# Side-chain swaps in a minibinder against a Crp/Fnr family regulator

The target is a Crp/Fnr family transcriptional regulator from Bacteroidota.

Target sequence: MDASTKLWYLENFNLLESLNMAEKMSMSEKISDKSLEKGQVIYFPGDTSATVYFLKKGKVKISKISDEGKEMIIAILGPGEIFGELAIAGQEEHDQIAEATEDAMICSMSIQLMEEMLEQYPKLNLSMTKLIGLRLKKVQSRLEALCFKSAPQRIKHYIKELVEEYGRDVGYEKEVKLSLTHQDIANLTATTRQTVTLVMRELEKDNIILYDRRRILVRDMNALN

Starting binder sequence: SRLADLQDMLRRLRKQHRKVFRELREARAAGASARKIRRLEAMVRRFERMIRQLERKVAKALQ

Folding the sequences together gives this model.
Amino acid sequence: MDASTKLWYLENFNLLESLNMAEKMSMSEKISDKSLEKGQVIYFPGDTSATVYFLKKGKVKISKISDEGKEMIIAILGPGEIFGELAIAGQEEHDQIAEATEDAMICSMSIQLMEEMLEQYPKLNLSMTKLIGLRLKKVQSRLEALCFKSAPQRIKHYIKELVEEYGRDVGYEKEVKLSLTHQDIANLTATTRQTVTLVMRELEKDNIILYDRRRILVRDMNALN
Amino acid sequence: SRLADLQDMLRRLRKQHRKVFRELREARAAGASARKIRRLEAMVRRFERMIRQLERKVAKALQ
């Protein structure tokens, strides 16, 4: 995710910010906040699809079982993102798993309330469109990587995106929290756990990254191309 | 309450697990394709993992 996209998220990560105070107060009475622990399931295949969720803090993994019986990760969502939104398009049952990958906070709203609010507040429609558009852009980037990058390149590309989206500066280097296992990265990049481990080890050997269980320090971002 | 929410999720997970397990049994009896059987088996295993994880969270909350 590039810097302009990251700035858009920071400025618009609360879906309700386009509303005035009276409107926010009315909606806040109808919206449910929940704290989630790492690993907590939010919904699963066959569960009723009647609620739309907004991620305020933490990360959520969206995954499914492929036709070949393998787990594939559809998306890793961060703060400001919406999920369960296919209920708006008429999905009656979820066909995916939504699961917190770290301690998280979500808002939830019934599909009926969401539809009412979208009709009543045109600015909310614009905010929703922007959030969906950003998701589509991330899916397109992932599709491009699958079409044109090798397995090692896809892994490096994911690390670069992670740093660009969530990284912080440490001098002239960048640091990011990594809450995913090597198997999760493999499922996200359509590679193997062995390939992920090998690529990470080679990047460390070449002094491109310094890596421990929960953090990556990236010393040379250009080497992740 | 947090415990009540976890117990409700566990009840819904167990219900769906039983449904998917029944679908697997029926697919096997009907001679369904190997691809369909593998998918259903993977789904059953995934539900079992989610149930075990949630059972641990419920047990912790009861302490």
């Amino acid at each position: 995710m590039d810097a302009s996209t990251k700035l858009w998220y920071l400025e618009n990560f609360n879906l309700l910010e386009s509303l005035n105070m009276a409107e926010k107060m009315s909606m806040s009475e109808k919206i449910s906040d929940k704290s989630l622990e790492k690993g907590q399931v939010i919904y699963f295949p066959g569960d009723t699809s009647a609620t739309v969720y907004f991620l305020k803090k933490g990360k959520v993994k969206i995954s499914k079982i492929s036709d070949e019986g393998k787990e594939m990760i559809i998306a890793i969502l961060g703060p400001g993102e919406i999920f369960g939104e296919l209920a708006i398009a008429g999905q009656e049952e979820h066909d995916q798993i939504a699961e917190a990958t770290e301690d998280a906070m979500i808002c939830s709203m019934s599909i009926q309330l969401m539809e009412e609010m979208l009709e009543q507040y045109p600015k909310l429609n614009l905010s929703m469109t922007k959030l969906i558009g950003l998701r589509l852009k991330k899916v397109q980037s992932r599709l491009e990587a699958l079409c044109f990058k090798s397995a090692p390149q896809r892994i490096k590309h994911y690390i670069k995106e992670l740093v660009e989206e969530y990284g912080r500066d440490v001098g002239y280097e960048k640091e990011v929290k990594l809450s995913l296992t090597h198997q999760d990265i493999a499922n996200l990049t359509a590679t193997t756990r062995q390939t992920v481990t090998l690529v990470m080890r080679e990047l460390e050997k070449d002094n491109i990254i310094l890596y421990d269980r929960r953090r990556i320090l990236v010393r040379d971002m250009n080497a992740l191309n | 309450s947090r415990l009540a929410d976890l117990q409700d999720m566990l009840r819904r997970l167990r219900k769906q697990h039983r449904k998917v397990f029944r679908e697997l049994r029926e697919a096997r009896a009907a001679g369904a394709s190997a691809r369909k059987i593998r998918r259903l088996e993977a789904m059953v295993r995934r539900f079992e993992r989610m149930i075990r994880q949630l059972e641990r969270k419920v047990a912790k909350a009861l302490q």

Every structure and every effect on binding described here is a computer prediction, not a measurement.

## 1. M9A and Q16W

Both swaps lie in the binder's first helix. Met9 rests against the target's Ile42 and Phe44, and Gln16 against its Phe44 and Gly46.

Predicted affinity falls sharply, and the starting design remains the parent, the best design so far on which each variant is built. The variant cannot be placed reliably on the target. Alanine may leave the hydrophobic patch uncovered, or tryptophan may crowd the loop, but the two effects cannot be separated.

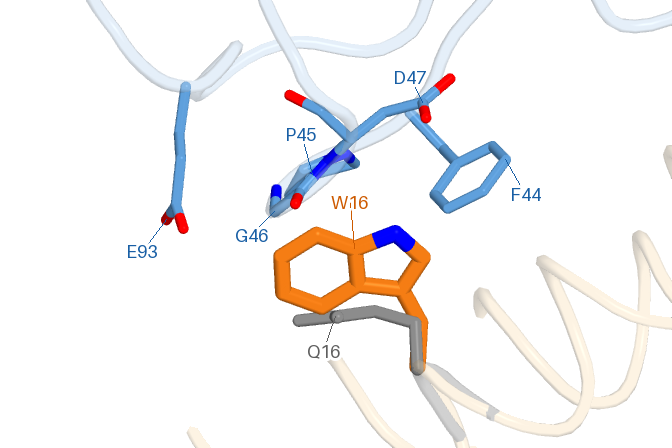
Q16W near target Phe44, Pro45, Gly46 and Asp47, with the old side chain in gray, the new one in orange and target residues in blue. These views use one predicted model apiece and draw its polar contacts as dashes; a bond that most other predictions lack is treated as absent in the text.

## 2. D5Q

Binder Asp5, in the first helix, forms a salt bridge with Lys34 on a target strand.

The variant ranks worse and is set aside. The binder adopts a different pose, with Gln5 touching target Gly46 and hydrogen bonding to Glu93. Neutral glutamine cannot form the salt bridge, which probably helps hold the helix in position.

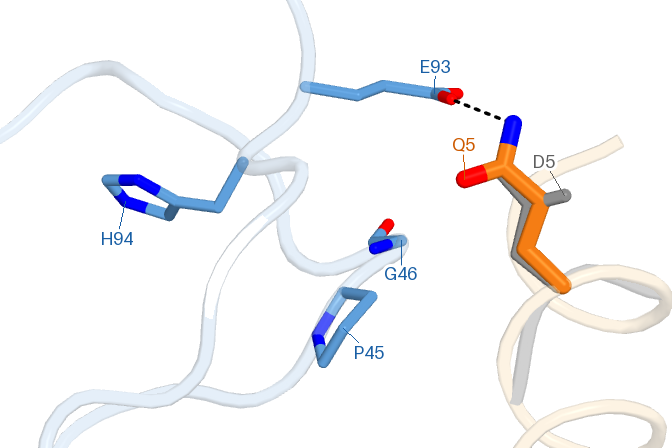
D5Q with target Pro45, Gly46, Glu93 and His94.

## 3. A42G

In the second helix, binder Ala42 lies against the target's Gly69.

Predicted affinity rises, and A42G is carried forward. Gly42 only grazes target Ile65 and Gly69. Binder Arg45 gains a hydrogen bond to the Gly69 backbone, while binder Arg39 loses its salt bridge to Asp67. Glycine usually costs helix stability, but removing the methyl group may let this helix settle more comfortably against the target.

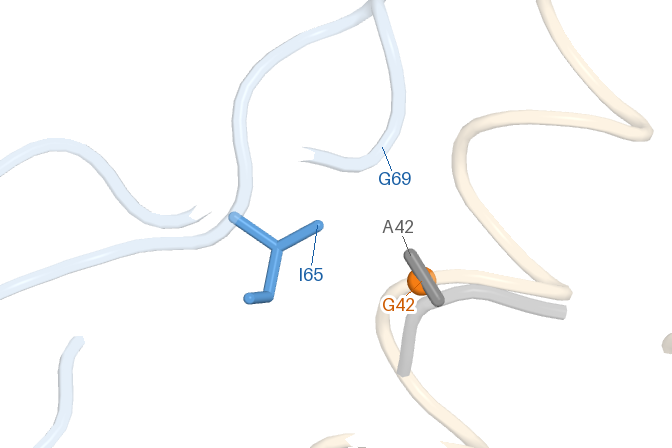
A42G beside target Ile65 and Gly69.

## 4. L6F and K57S

Leu6, in the binder's first helix, brushes target Gln40. Lys57, in the second, forms a salt bridge with target Glu37 and a hydrogen bond to the Lys38 backbone.

The pair is predicted to be strongly deleterious and is dropped. No dependable binding arrangement emerges. Serine is probably too short to replace lysine's contacts, and phenylalanine may be too bulky beside Gln40; either could be responsible.

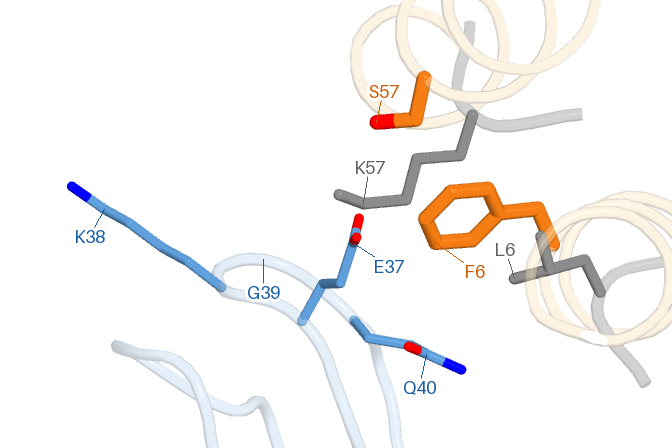
L6F and K57S with target Glu37, Lys38, Gly39 and Gln40.

## 5. R12Y

Binder Arg12, in the first helix, lies along target Phe44 and pairs its charge with Asp47.

This variant ranks far worse, so the parent stands. Its position on the target is uncertain, leaving no new contacts to interpret. Tyrosine could in principle stack on Phe44, but it lacks the positive charge and flexibility that seem to suit this site.

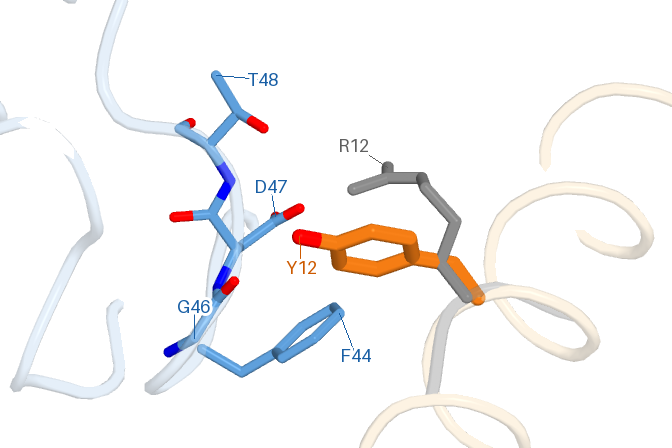
R12Y near target Phe44, Gly46, Asp47 and Thr48.

## 6. K57L

This swap alters only binder Lys57, the partner of target Glu37 and the Lys38 backbone.

Predicted affinity is much lower, and the parent keeps its lysine. The prediction finds no convincing pose. A leucine side chain can make neither polar contact, which suggests that this parent relies on them to secure the end of its second helix.

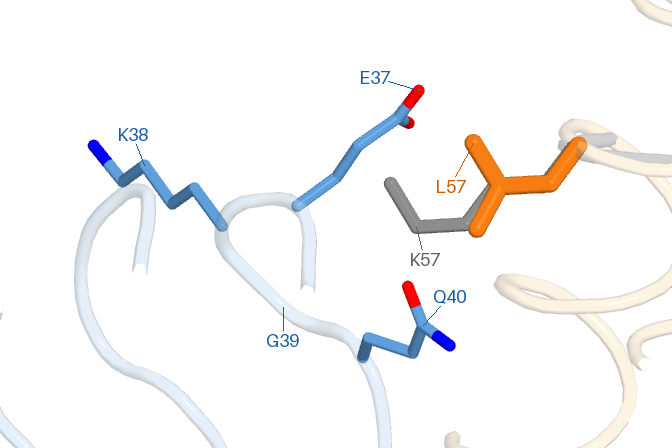
K57L beside the target loop from Glu37 to Gln40.

## 7. R46I

Binder Arg46, in the second helix, touches target Ile65 and Ile97 and forms salt bridges with Glu71 and Glu99. It also sits near the target's positively charged Lys61.

The swap is predicted to be beneficial and joins A42G in the parent. Ile46 nestles against target Ile65 and Glu71. Binder Arg49 picks up the bridge to Glu99 and Arg39 regains Asp67, although some contacts disappear, including Arg45's hydrogen bond. Isoleucine likely suits the nonpolar Ile65 and relieves repulsion from Lys61, while Arg49 satisfies the glutamates.

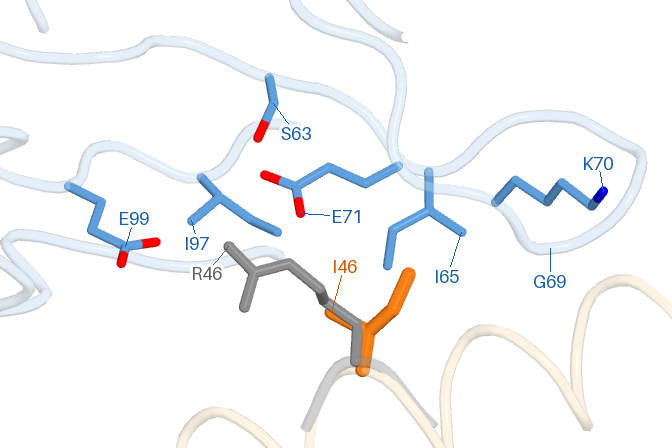
R46I among target residues including Ile65, Glu71, Ile97 and Glu99.

## 8. F21Q

Phe21, in the binder's first helix, has no lasting contact with the target.

The swap is predicted to be neutral and is not kept. Gln21 also stays out of the interface, which probably explains why so large a change in chemistry matters so little.

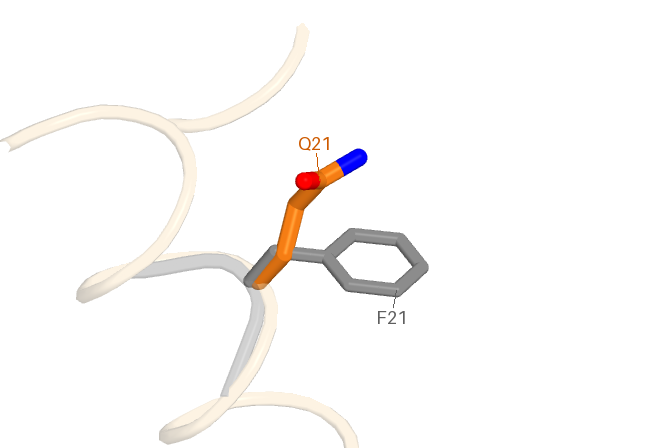
F21Q, with no target residue near enough to be drawn.

## 9. M50Q

Binder Met50 reaches from the second helix into a patch formed by target Val41, Phe44 and Ile97.

Predicted affinity falls steeply, so methionine stays. Gln50 hydrogen bonds to target Glu99 instead of covering the patch, the binder shifts, and its Lys57 no longer rests on target Gln40. Glutamine is close to methionine in size, so its polarity is the likely problem: the hydrogen bond does not appear to repay the lost hydrophobic packing.

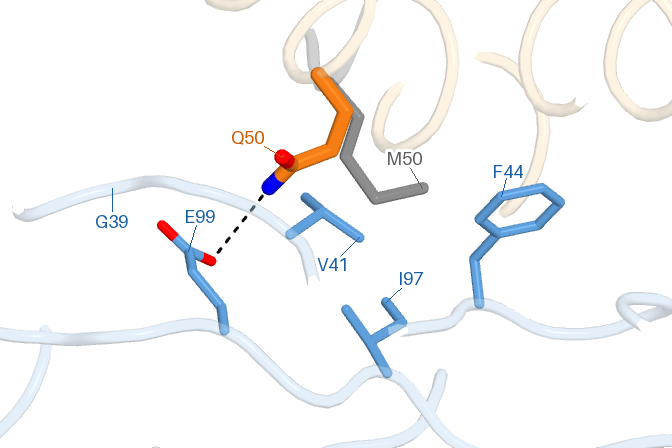
M50Q with target Val41, Phe44, Ile97 and Glu99.

## 10. R12K

Binder Arg12, still contacting target Phe44 and Asp47, is exchanged for another positive residue.

The variant ranks worse and is discarded. Lys12 touches Phe44 but makes no bridge to Asp47. Other contacts rearrange, with binder Met9 leaving target Ile42, for example. Taken with R12Y, this suggests that the site needs the reach and shape of arginine's guanidinium group as well as its charge.

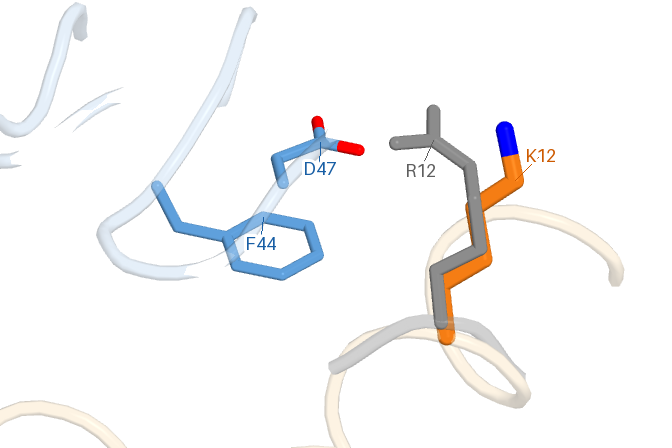
R12K beside target Phe44 and Asp47.

## 11. R2Y

Near the binder's N-terminus, Arg2 leans on target Glu37 and forms a salt bridge with it.

Predicted affinity is about the same, and the parent is unchanged. Tyr2 hydrogen bonds to Glu37, so one polar interaction apparently substitutes for another at this end of the helix.

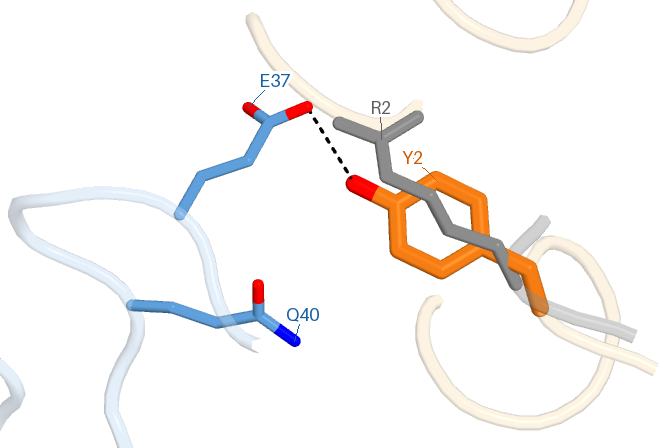
R2Y with target Glu37 and Gln40.

## 12. Q16N

Binder Gln16 touches target Phe44 and Gly46. Asparagine has the same amide on a side chain one methylene shorter.

Predicted affinity is lower, and glutamine is retained. Asn16 still meets Phe44 but no longer Gly46, so length seems to matter for covering this loop.

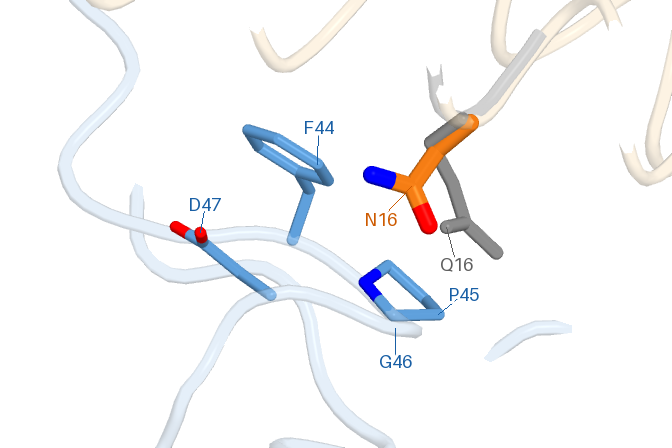
Q16N beside the target loop from Phe44 to Asp47.

## 13. L54T and K57L

Both swaps are in the binder's second helix. Leu54 makes no persistent target contact. Lys57 bridges to target Glu37, hydrogen bonds to the Lys38 backbone and lies against Gly39 and Gln40.

The variant ranks better, and both swaps enter the parent. Thr54 lightly contacts target Val41, and Leu57 rests on Glu37 and Gln40. Binder Gln53 and Lys60 gain contacts with target Gly39 and Glu37, respectively, while the bridge from binder Arg39 to Asp67 is lost.

Recall that K57L alone ranks far worse in variant 6. The smaller Thr54 may give the helix room to seat leucine against the loop. However, the parent has also acquired R46I, and L54T is never tested alone, so the reversal cannot be assigned to one swap.

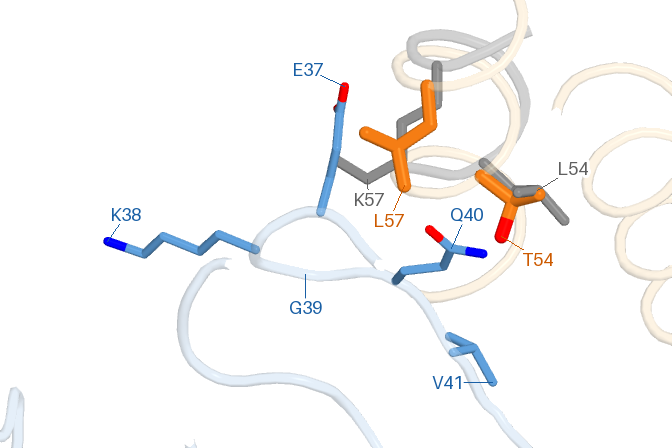
L54T and K57L along the target loop from Glu37 to Val41.

## 14. R38K

Binder Arg38, in the second helix, makes only glancing contact with target Glu68 and Gly69.

The variant ranks about level with the parent and is not adopted. Lys38 skims the same residues, and a swap that preserves charge at so marginal a contact presumably changes little.

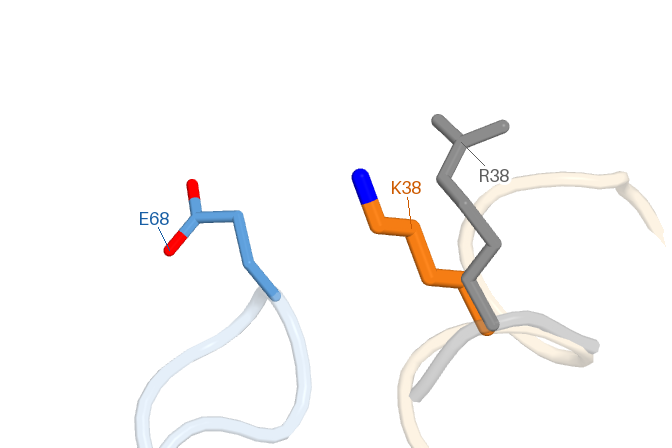
R38K near target Glu68.

## 15. R35Y and R39H

Early in the binder's second helix, Arg35 forms a salt bridge with target Glu68, and Arg39 touches target Asp67.

Together the swaps are predicted to be neutral, and both arginines stay. Tyr35 lies against Glu68, while His39 contacts target Ile65 and Asp67 and hydrogen bonds to the Ser66 backbone. Contacts elsewhere are both gained and lost. The new interactions may roughly offset the missing salt bridge.

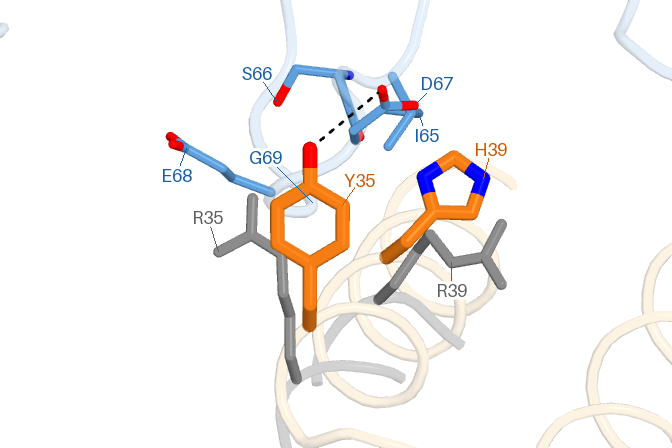
R35Y and R39H with the target segment from Ile65 to Gly69.

## The resulting design

The best design overall is variant 13, which carries A42G, R46I, L54T and K57L. It ranks far better than the start, and its interface is predicted with confidence.

Final binder sequence: SRLADLQDMLRRLRKQHRKVFRELREARAAGASARKIRRLEGMVRIFERMIRQTERLVAKALQ

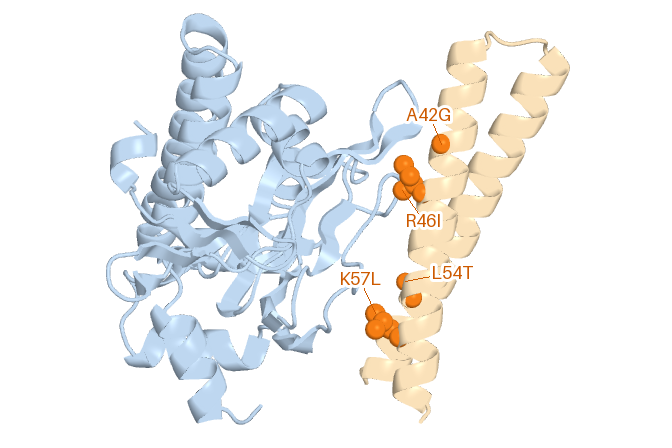
The final complex, with the target in pale blue, the binder in pale orange and side chains that differ from the start as orange spheres.

## What this target wants from a binder

The predictions favor hydrophobic coverage of target Phe44 and nearby Val41, Ile42 and Ile97. Binder Met9, Leu13, Phe47 and Met50 supply it, with the most direct evidence for Met50. Around this core, they favor polar side chains of suitable charge and length: binder Asp5 for target Lys34, Arg12 for target Asp47, and Gln16 along the Phe44 loop.

On the second helix, glycine is preferred to alanine at position 42 and isoleucine to arginine at 46, with binder Arg49 serving target Glu71 and Glu99. Binder Leu57 is favored only in the design that also has Thr54 and Ile46, so these are best kept together. Binder positions 2, 21 and 38, and 35 and 39 as a pair, tolerate the swaps tried.

The predictions argue against putting a polar residue at binder position 50, removing the charge at 5, shortening Gln16 or replacing Arg12, even with lysine.